Client: The target is a DUF4248 domain-containing protein from a Porphyromonadaceae bacterium.

Target sequence: MKNDELPFRIRAYAFTELAQLYFIGSTPLMATKALGRWIHSTPGLRNALLAAGWRPYMKILPPKVVECFVDHLGAP

Starting antibody Fv: VH: EVQLVQSGAEVKKPGASVKVSCKASGYTFTSYAISWVRQAPGQRLEWMGYIRPDGGSTKYNEKFTGRVTITRDTSASTAYMELSSLRSEDTAVYYCARAHVSDYDETLNGFDYWGQGTLVTVSS VL: DIQMTQSPSSLSASVGDRVTITCRASQDIDLDLNWYQQKPGKAPKLLLYYADYLESGVPSRFSGSGSGTDYTLTISSLQPEDFATYFCQQSDDGTSTFGGGTKVEIK

Consultant: All structures and binding outcomes here are predictions from a modelled interface, not measurements.

Client: Numbering runs sequentially along each chain, with H: and L: marking the antibody's heavy and light chains and target residues unprefixed. What does L:D92H do?

Consultant: Predicted affinity is about unchanged, so the starting design remains the incumbent, our best so far. In CDR-L3, the aspartate forms a salt bridge with K33, which histidine only grazes. L:D30 also loses its bridge to K33, suggesting that these charge pairs contribute little overall.

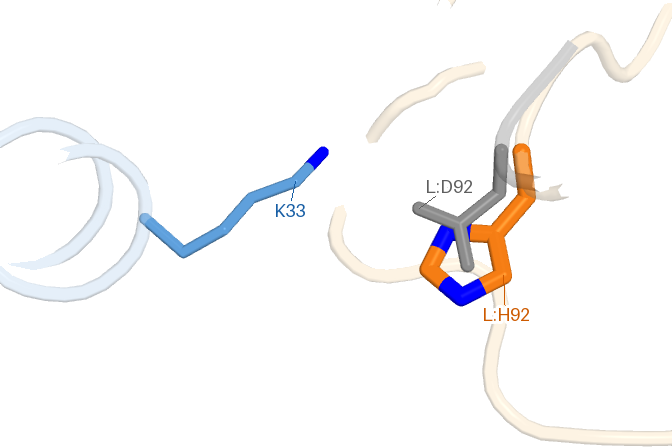
L:D92H beside target K33, with the old side chain gray, the new one orange and the target blue. Each close-up shows one of several predicted models, with close polar atoms joined by dashes; the text goes by what most predictions agree on, which may be fewer bonds.

Client: How about H:H100T with L:Y53L?

Consultant: Predicted affinity falls. H:H100 in CDR-H3 has no consistent contact, but L:Y53 in CDR-L2 lies against R46, L50, W54 and P56. Leucine may cover that broad patch less well than an aromatic ring, though the variant cannot be placed reliably and neither substitution is isolated.

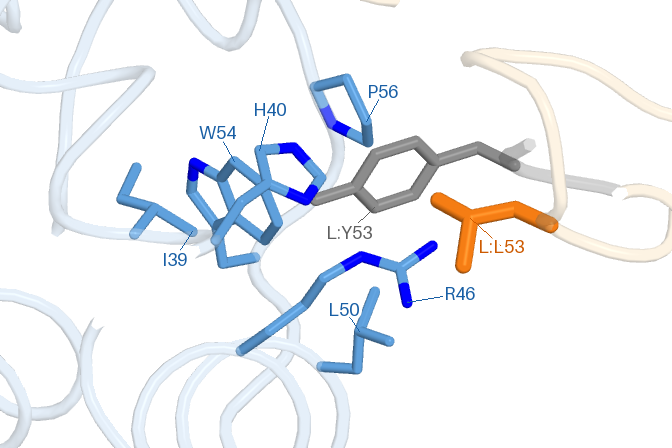
L:Y53L among target I39, H40, R46, L50, W54 and P56.

Client: And L:L31N together with L:D92E?

Consultant: That is a large predicted loss. In the incumbent, L:L31 of CDR-L1 rests on H40 and L:D92 pairs with K33; the variant has no dependable binding geometry. Since L:92 tolerates histidine, losing the hydrophobic leucine is a plausible cause, but the longer glutamate could also contribute.

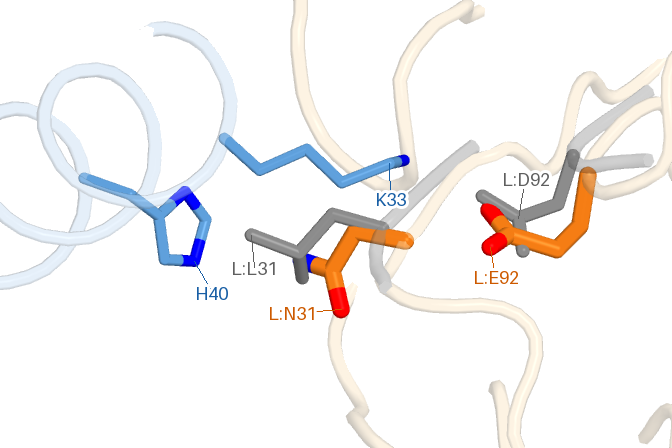
L:D92E and L:L31N, overlaid on the earlier pose, with target K33 and H40.

Client: What happens with L:Y49F and L:D52Y?

Consultant: The modelled interaction gets much weaker. Framework residue L:Y49 sits against P56, and L:D52 in CDR-L2 forms a salt bridge with R46. The first substitution removes only a hydroxyl, while the second exchanges a charge for a bulky ring. The second looks more disruptive, but the new pose is too uncertain to tell.

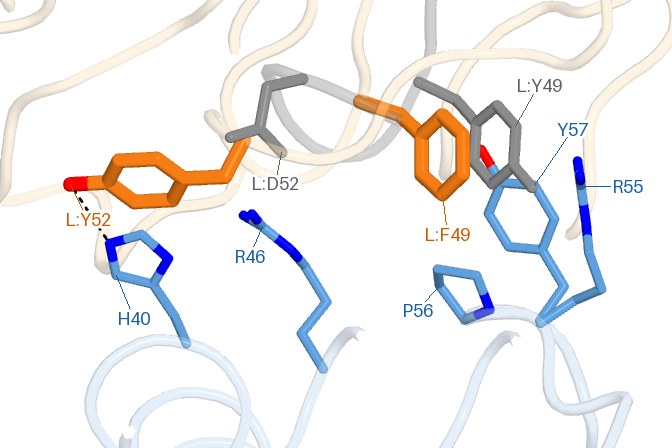
L:Y49F and L:D52Y near target H40, R46, R55, P56 and Y57.

Client: What about H:Y104R with H:G110P?

Consultant: Predicted affinity rises, and this design becomes the incumbent. Both positions are in CDR-H3. Where tyrosine meets T16, arginine lies along L29, T32 and K33, and proline rests against Y57 where glycine has no lasting contact. H:D103 gains packing with F15 and L:Y53 a hydrogen bond to R46, while L:D32 trades its K33 salt bridge for packing against Y57. Proline may also stiffen the loop, but the credit belongs to the pair.

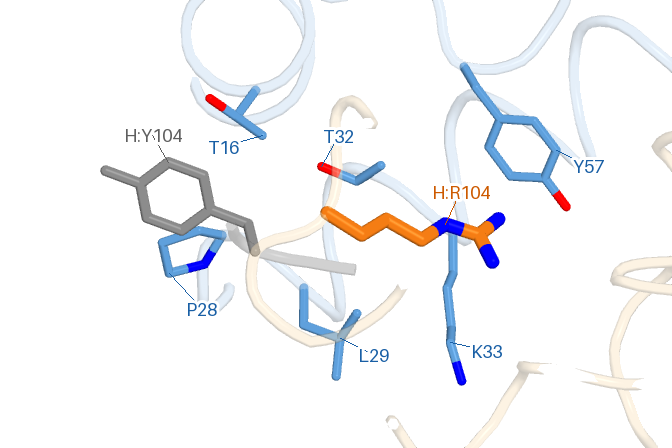
H:Y104R with target T16, P28, L29, T32, K33 and Y57.

Client: From there, how do H:R104A and L:L31V fare?

Consultant: Predicted affinity is far lower. Alanine touches T16 instead of spanning L29, T32 and K33, while valine keeps leucine's contact with H40. H:D105 picks up L29, but the recently gained contacts of H:D103, L:D32 and L:Y53 disappear. Both side chains shrink, so poorer surface coverage at either site could be responsible.

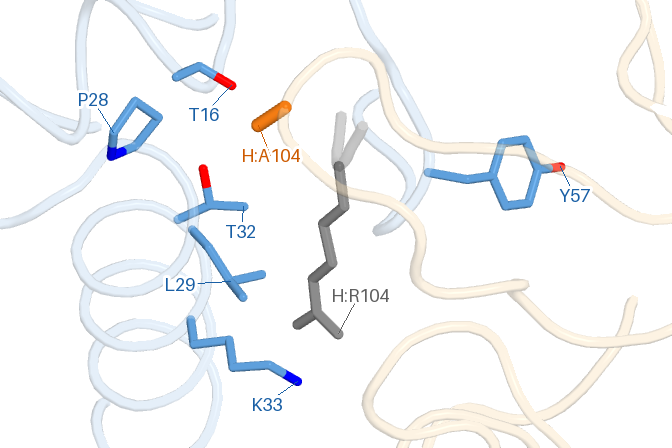
H:R104A with target T16, P28, L29, T32, K33 and Y57.

Client: What does L:D52T do alone?

Consultant: It brings a large predicted loss. Threonine hydrogen-bonds to R46, through both backbone and side chain, but cannot replace aspartate's salt bridge. This suggests that the arginine calls for a negative charge, and polarity alone is insufficient.

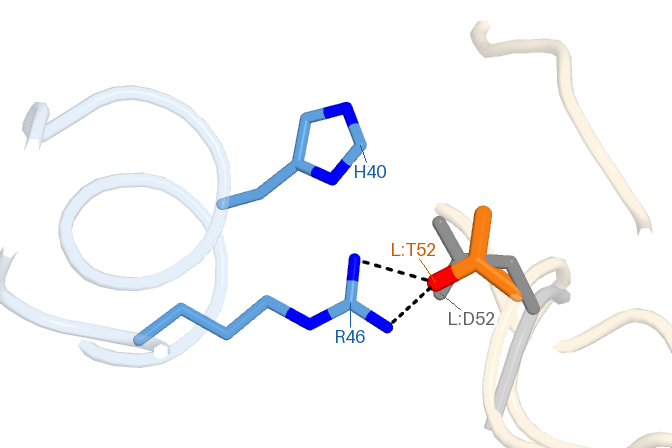
L:D52T beside target H40 and R46.

Client: And H:V101G?

Consultant: Predicted affinity holds about level, and the incumbent stays. This CDR-H3 valine only brushes Y57 and K59, and glycine still skims Y57, so there seems little to lose. New contacts from L:Y50 to G36 and from L:D52 to H40 bring no clear net benefit.

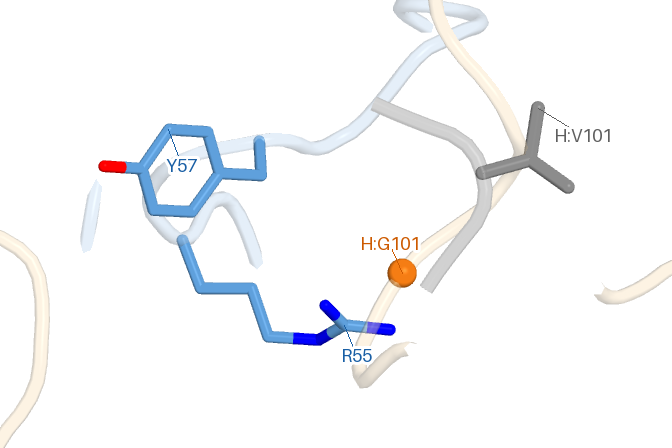
H:V101G near target R55 and Y57, with the old binder overlaid on the new pose.

Client: What about L:D52Y by itself?

Consultant: Predicted affinity falls sharply. The charge that pairs with R46 is gone, and no trustworthy pose emerges. Both a small and a large neutral residue now do poorly here, which supports the need for charge. This substitution could also account for the earlier loss alongside L:Y49F.

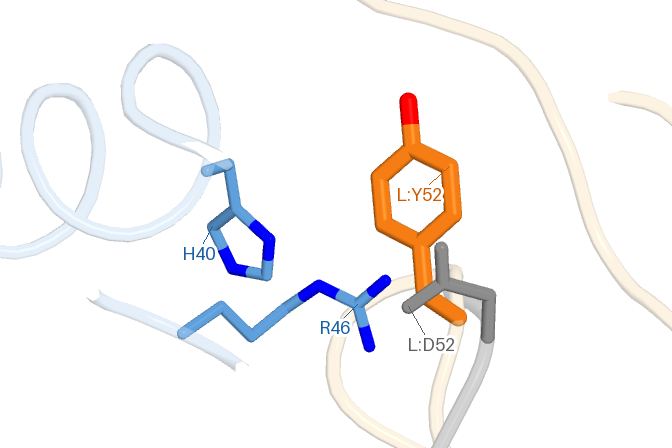
L:D52Y beside target H40 and R46.

Client: Suppose H:D103N, L:Y49K and L:Y53L come together?

Consultant: The modelled interaction becomes far weaker. In the incumbent, H:D103 touches F15, T32 and Y57 and shares a backbone hydrogen bond with Y57. L:Y49 lies against P56 and Y57, and L:Y53 covers the patch around R46. The variant's placement is unresolved, so blame cannot be divided, although both designs containing L:Y53L show predicted losses.

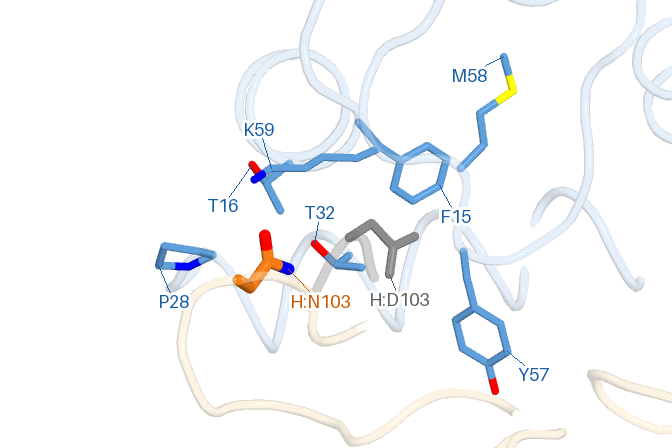
H:D103N, overlaid on the earlier pose, with target residues including F15, T16, T32 and Y57.

Client: How does L:Y49D compare?

Consultant: Predicted affinity is lower. Aspartate gives up the ring's packing against P56 and Y57 for a salt bridge with R55, which L:E55 also engages. Meanwhile L:Y53 gains contact with R55 but loses W54 and its packing and hydrogen bond with R46. The new charge pairs apparently do not repay the disturbed aromatic contacts.

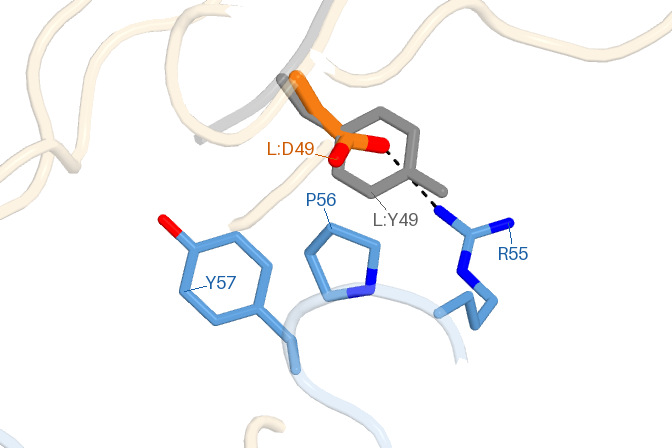
L:Y49D near target R55, P56 and Y57.

Client: What comes of H:T107V, H:N109G and L:D30Y?

Consultant: A predicted gain makes this design the incumbent. In CDR-L1, tyrosine gives up aspartate's salt bridge with R37 but lies across M30, K33 and R37, whose long side chains offer a ring nonpolar surface. In CDR-H3, valine grazes L29 and Y57 where threonine has no regular partner, and glycine largely surrenders asparagine's hold on Y57, including a hydrogen bond.

H:D103 exchanges F15 packing for a hydrogen bond to T16, H:R104 moves from L29 to T16, and L:D32 stops packing against Y57. The benefit could come from the ring, the rearranged loop or both.

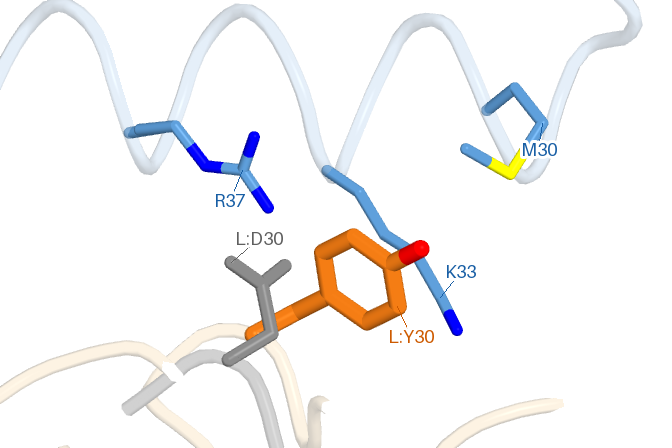
L:D30Y with target M30, K33 and R37.

Client: And L:D32L on that background?

Consultant: The modelled interaction gets stronger, and the substitution is carried forward. This CDR-L1 aspartate hydrogen-bonds to Y57, whereas leucine leans on K33. L:Y50 also settles against G36 and hydrogen-bonds to its backbone. With the original salt bridge from L:32 already absent, a hydrophobic neighbor for the lysine's carbon chain may suit better than a carboxylate that is costly to take out of water.

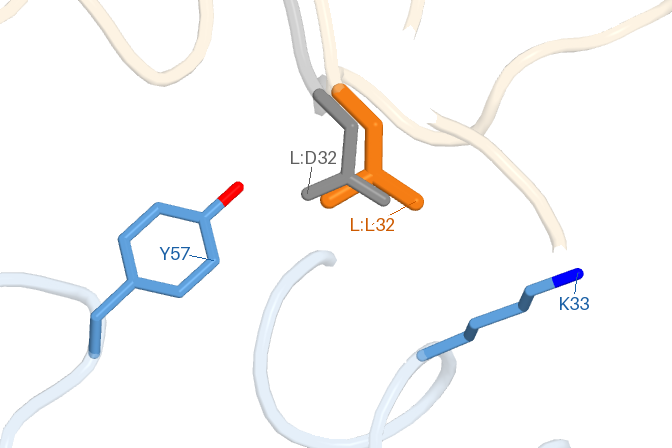
L:D32L beside target K33 and Y57.

Client: What is the effect of H:V107Y?

Consultant: Predicted affinity falls. Valine has no persistent contact in the incumbent, and tyrosine reaches L29 and Y57. However, packing is lost between H:D103 and T16, H:R104 and P28, and H:E106 and L29. The ring probably makes room for itself at the expense of its loop neighbors.

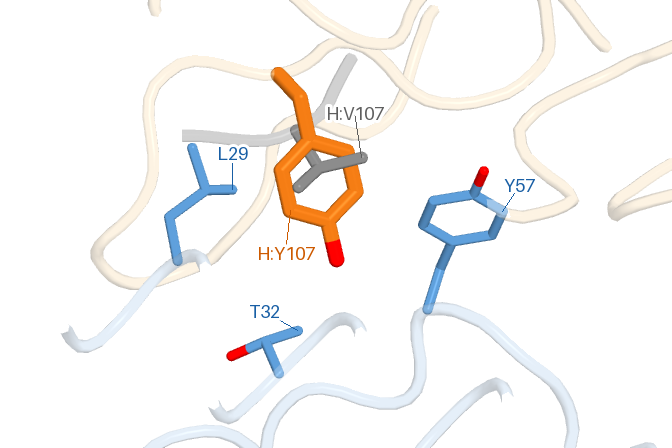
H:V107Y near target L29, T32 and Y57.

Client: How about H:G109V?

Consultant: The predicted loss is large. Valine presses against Y57, which glycine hardly reaches, and H:E106 loses L29. Those contacts do not explain so large an effect. Perhaps the loop needs a backbone shape or a tight fit that a branched side chain resists.

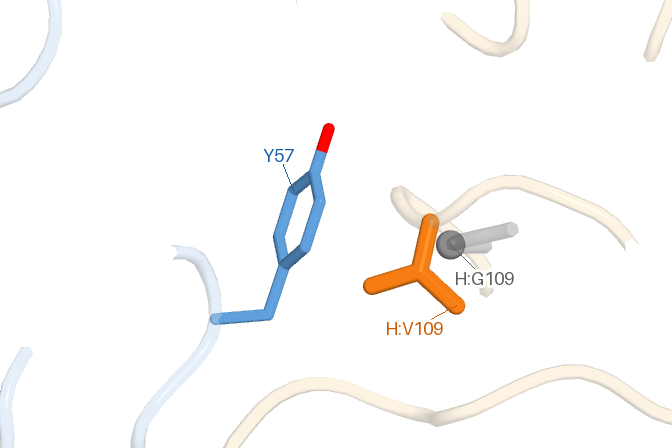
H:G109V beside target Y57.

Client: What if H:G109N and L:Y30D restore those starting residues?

Consultant: The modelled interaction weakens. Aspartate regains the R37 salt bridge but lacks tyrosine's spread over M30, K33 and R37, and asparagine finds no stable partner where glycine skims Y57. H:L108 gains Y57, but H:E106 leaves L29, L:D28 loses its bridge to R37, and L:Y50 loses its hydrogen bond to G36. This favors the glycine and tyrosine together, without separating them.

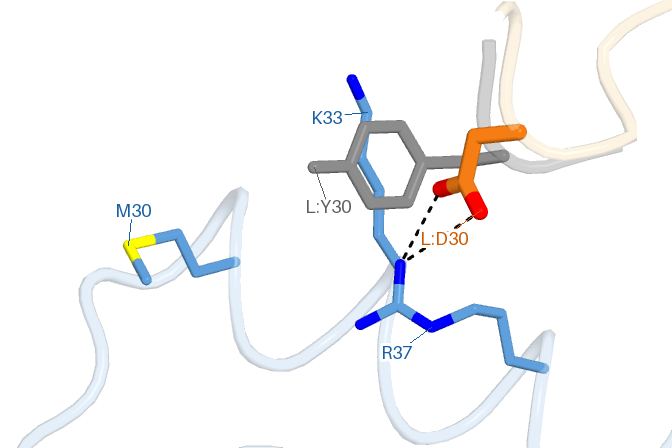
L:Y30D with target M30, K33 and R37.

Client: And H:D103S, H:R104Y and L:Y53F together?

Consultant: Predicted affinity is much lower. H:D103 nestles against A14, T16 and K59 and hydrogen-bonds to T16's backbone and side chain, while serine only skirts T16 and K59. Tyrosine retains arginine's contacts with T16 and P28. Phenylalanine keeps the packing at L:53 but lacks the hydroxyl to bond with R46, and L:Y50 shifts from G36 to H40. Lost hydrogen bonds are a reasonable explanation, though no single substitution is isolated.

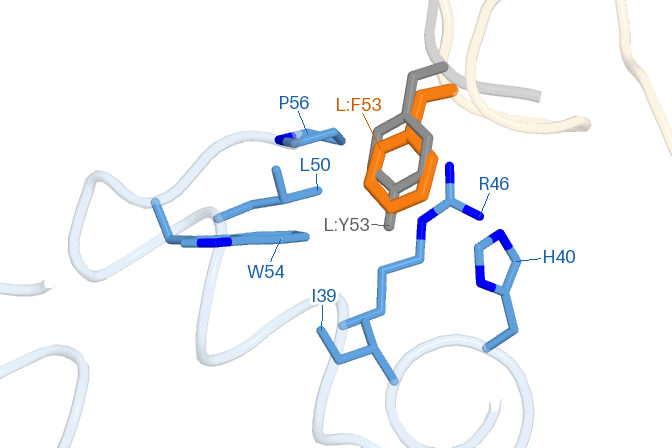
L:Y53F among target I39, H40, R46, L50, W54 and P56.

Client: What does H:R104I give?

Consultant: Predicted affinity scarcely moves, so the incumbent keeps arginine. Isoleucine meets T16 and P28 just as arginine does, although H:E106 loses L29. On this background, the position seems to need packing surface more than positive charge.

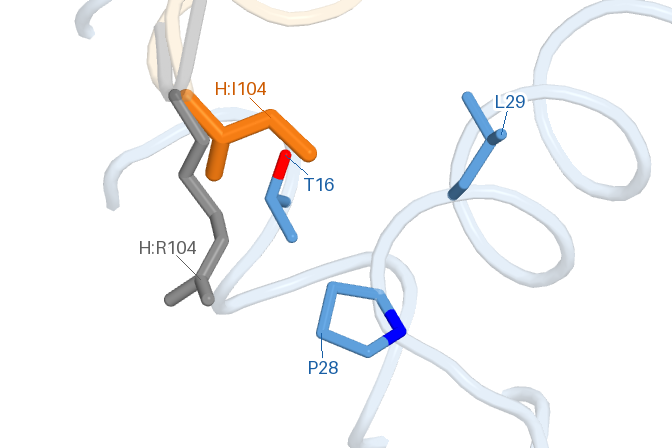
H:R104I near target T16, P28 and L29.

Client: Which design is best overall?

Consultant: The one carrying H:Y104R, H:T107V, H:N109G, H:G110P, L:D30Y and L:D32L. Its predicted affinity is far higher than the starting design's, and its interface is modelled with confidence, though real binding remains unknown.

Final sequence: VH: EVQLVQSGAEVKKPGASVKVSCKASGYTFTSYAISWVRQAPGQRLEWMGYIRPDGGSTKYNEKFTGRVTITRDTSASTAYMELSSLRSEDTAVYYCARAHVSDRDEVLGPFDYWGQGTLVTVSS VL: DIQMTQSPSSLSASVGDRVTITCRASQDIYLLLNWYQQKPGKAPKLLLYYADYLESGVPSRFSGSGSGTDYTLTISSLQPEDFATYFCQQSDDGTSTFGGGTKVEIK

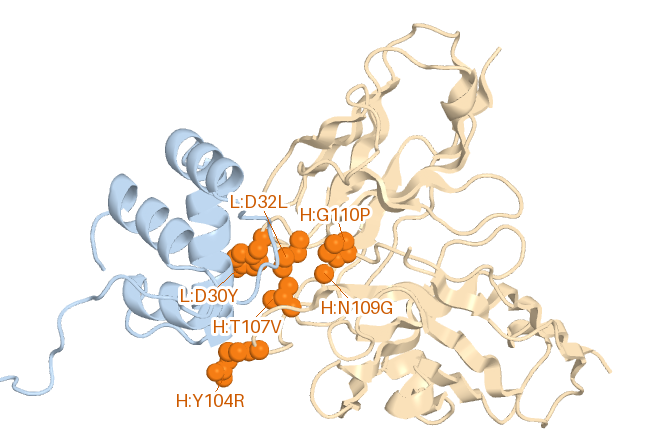
The final complex, with the target pale blue, the binder pale orange and side chains that differ from the start as orange spheres.

Client: So what does this target want from a binder?

Consultant: Around R46, the predictions favor a negative charge at L:52 beside a tyrosine at L:53, which bonds to that arginine and covers L50, W54 and P56. The case for L:D52 is direct, while L:Y53 changes only in combinations. The tyrosines at L:49 and L:50 extend this surface across P56, Y57 and G36.

Along the helix bearing M30, K33, R37 and H40, they favor aromatic and aliphatic packing from L:Y30, L:L31 and L:L32. A basic surface need not be met with acid everywhere: L:D28 and L:D92 supply salt bridges, but the latter appears replaceable in the starting design.

In CDR-H3, the favored arrangement has H:D103 hydrogen-bonding to T16, a substantial side chain such as arginine or isoleucine at H:104, glycine at H:109, and H:H100 and H:P110 against Y57.

The predictions argue against neutral residues at L:52, aspartate at L:49, a large ring at H:107 and valine at H:109. Several of these make a new contact yet lower predicted affinity, so weigh each added contact against what its neighbors lose.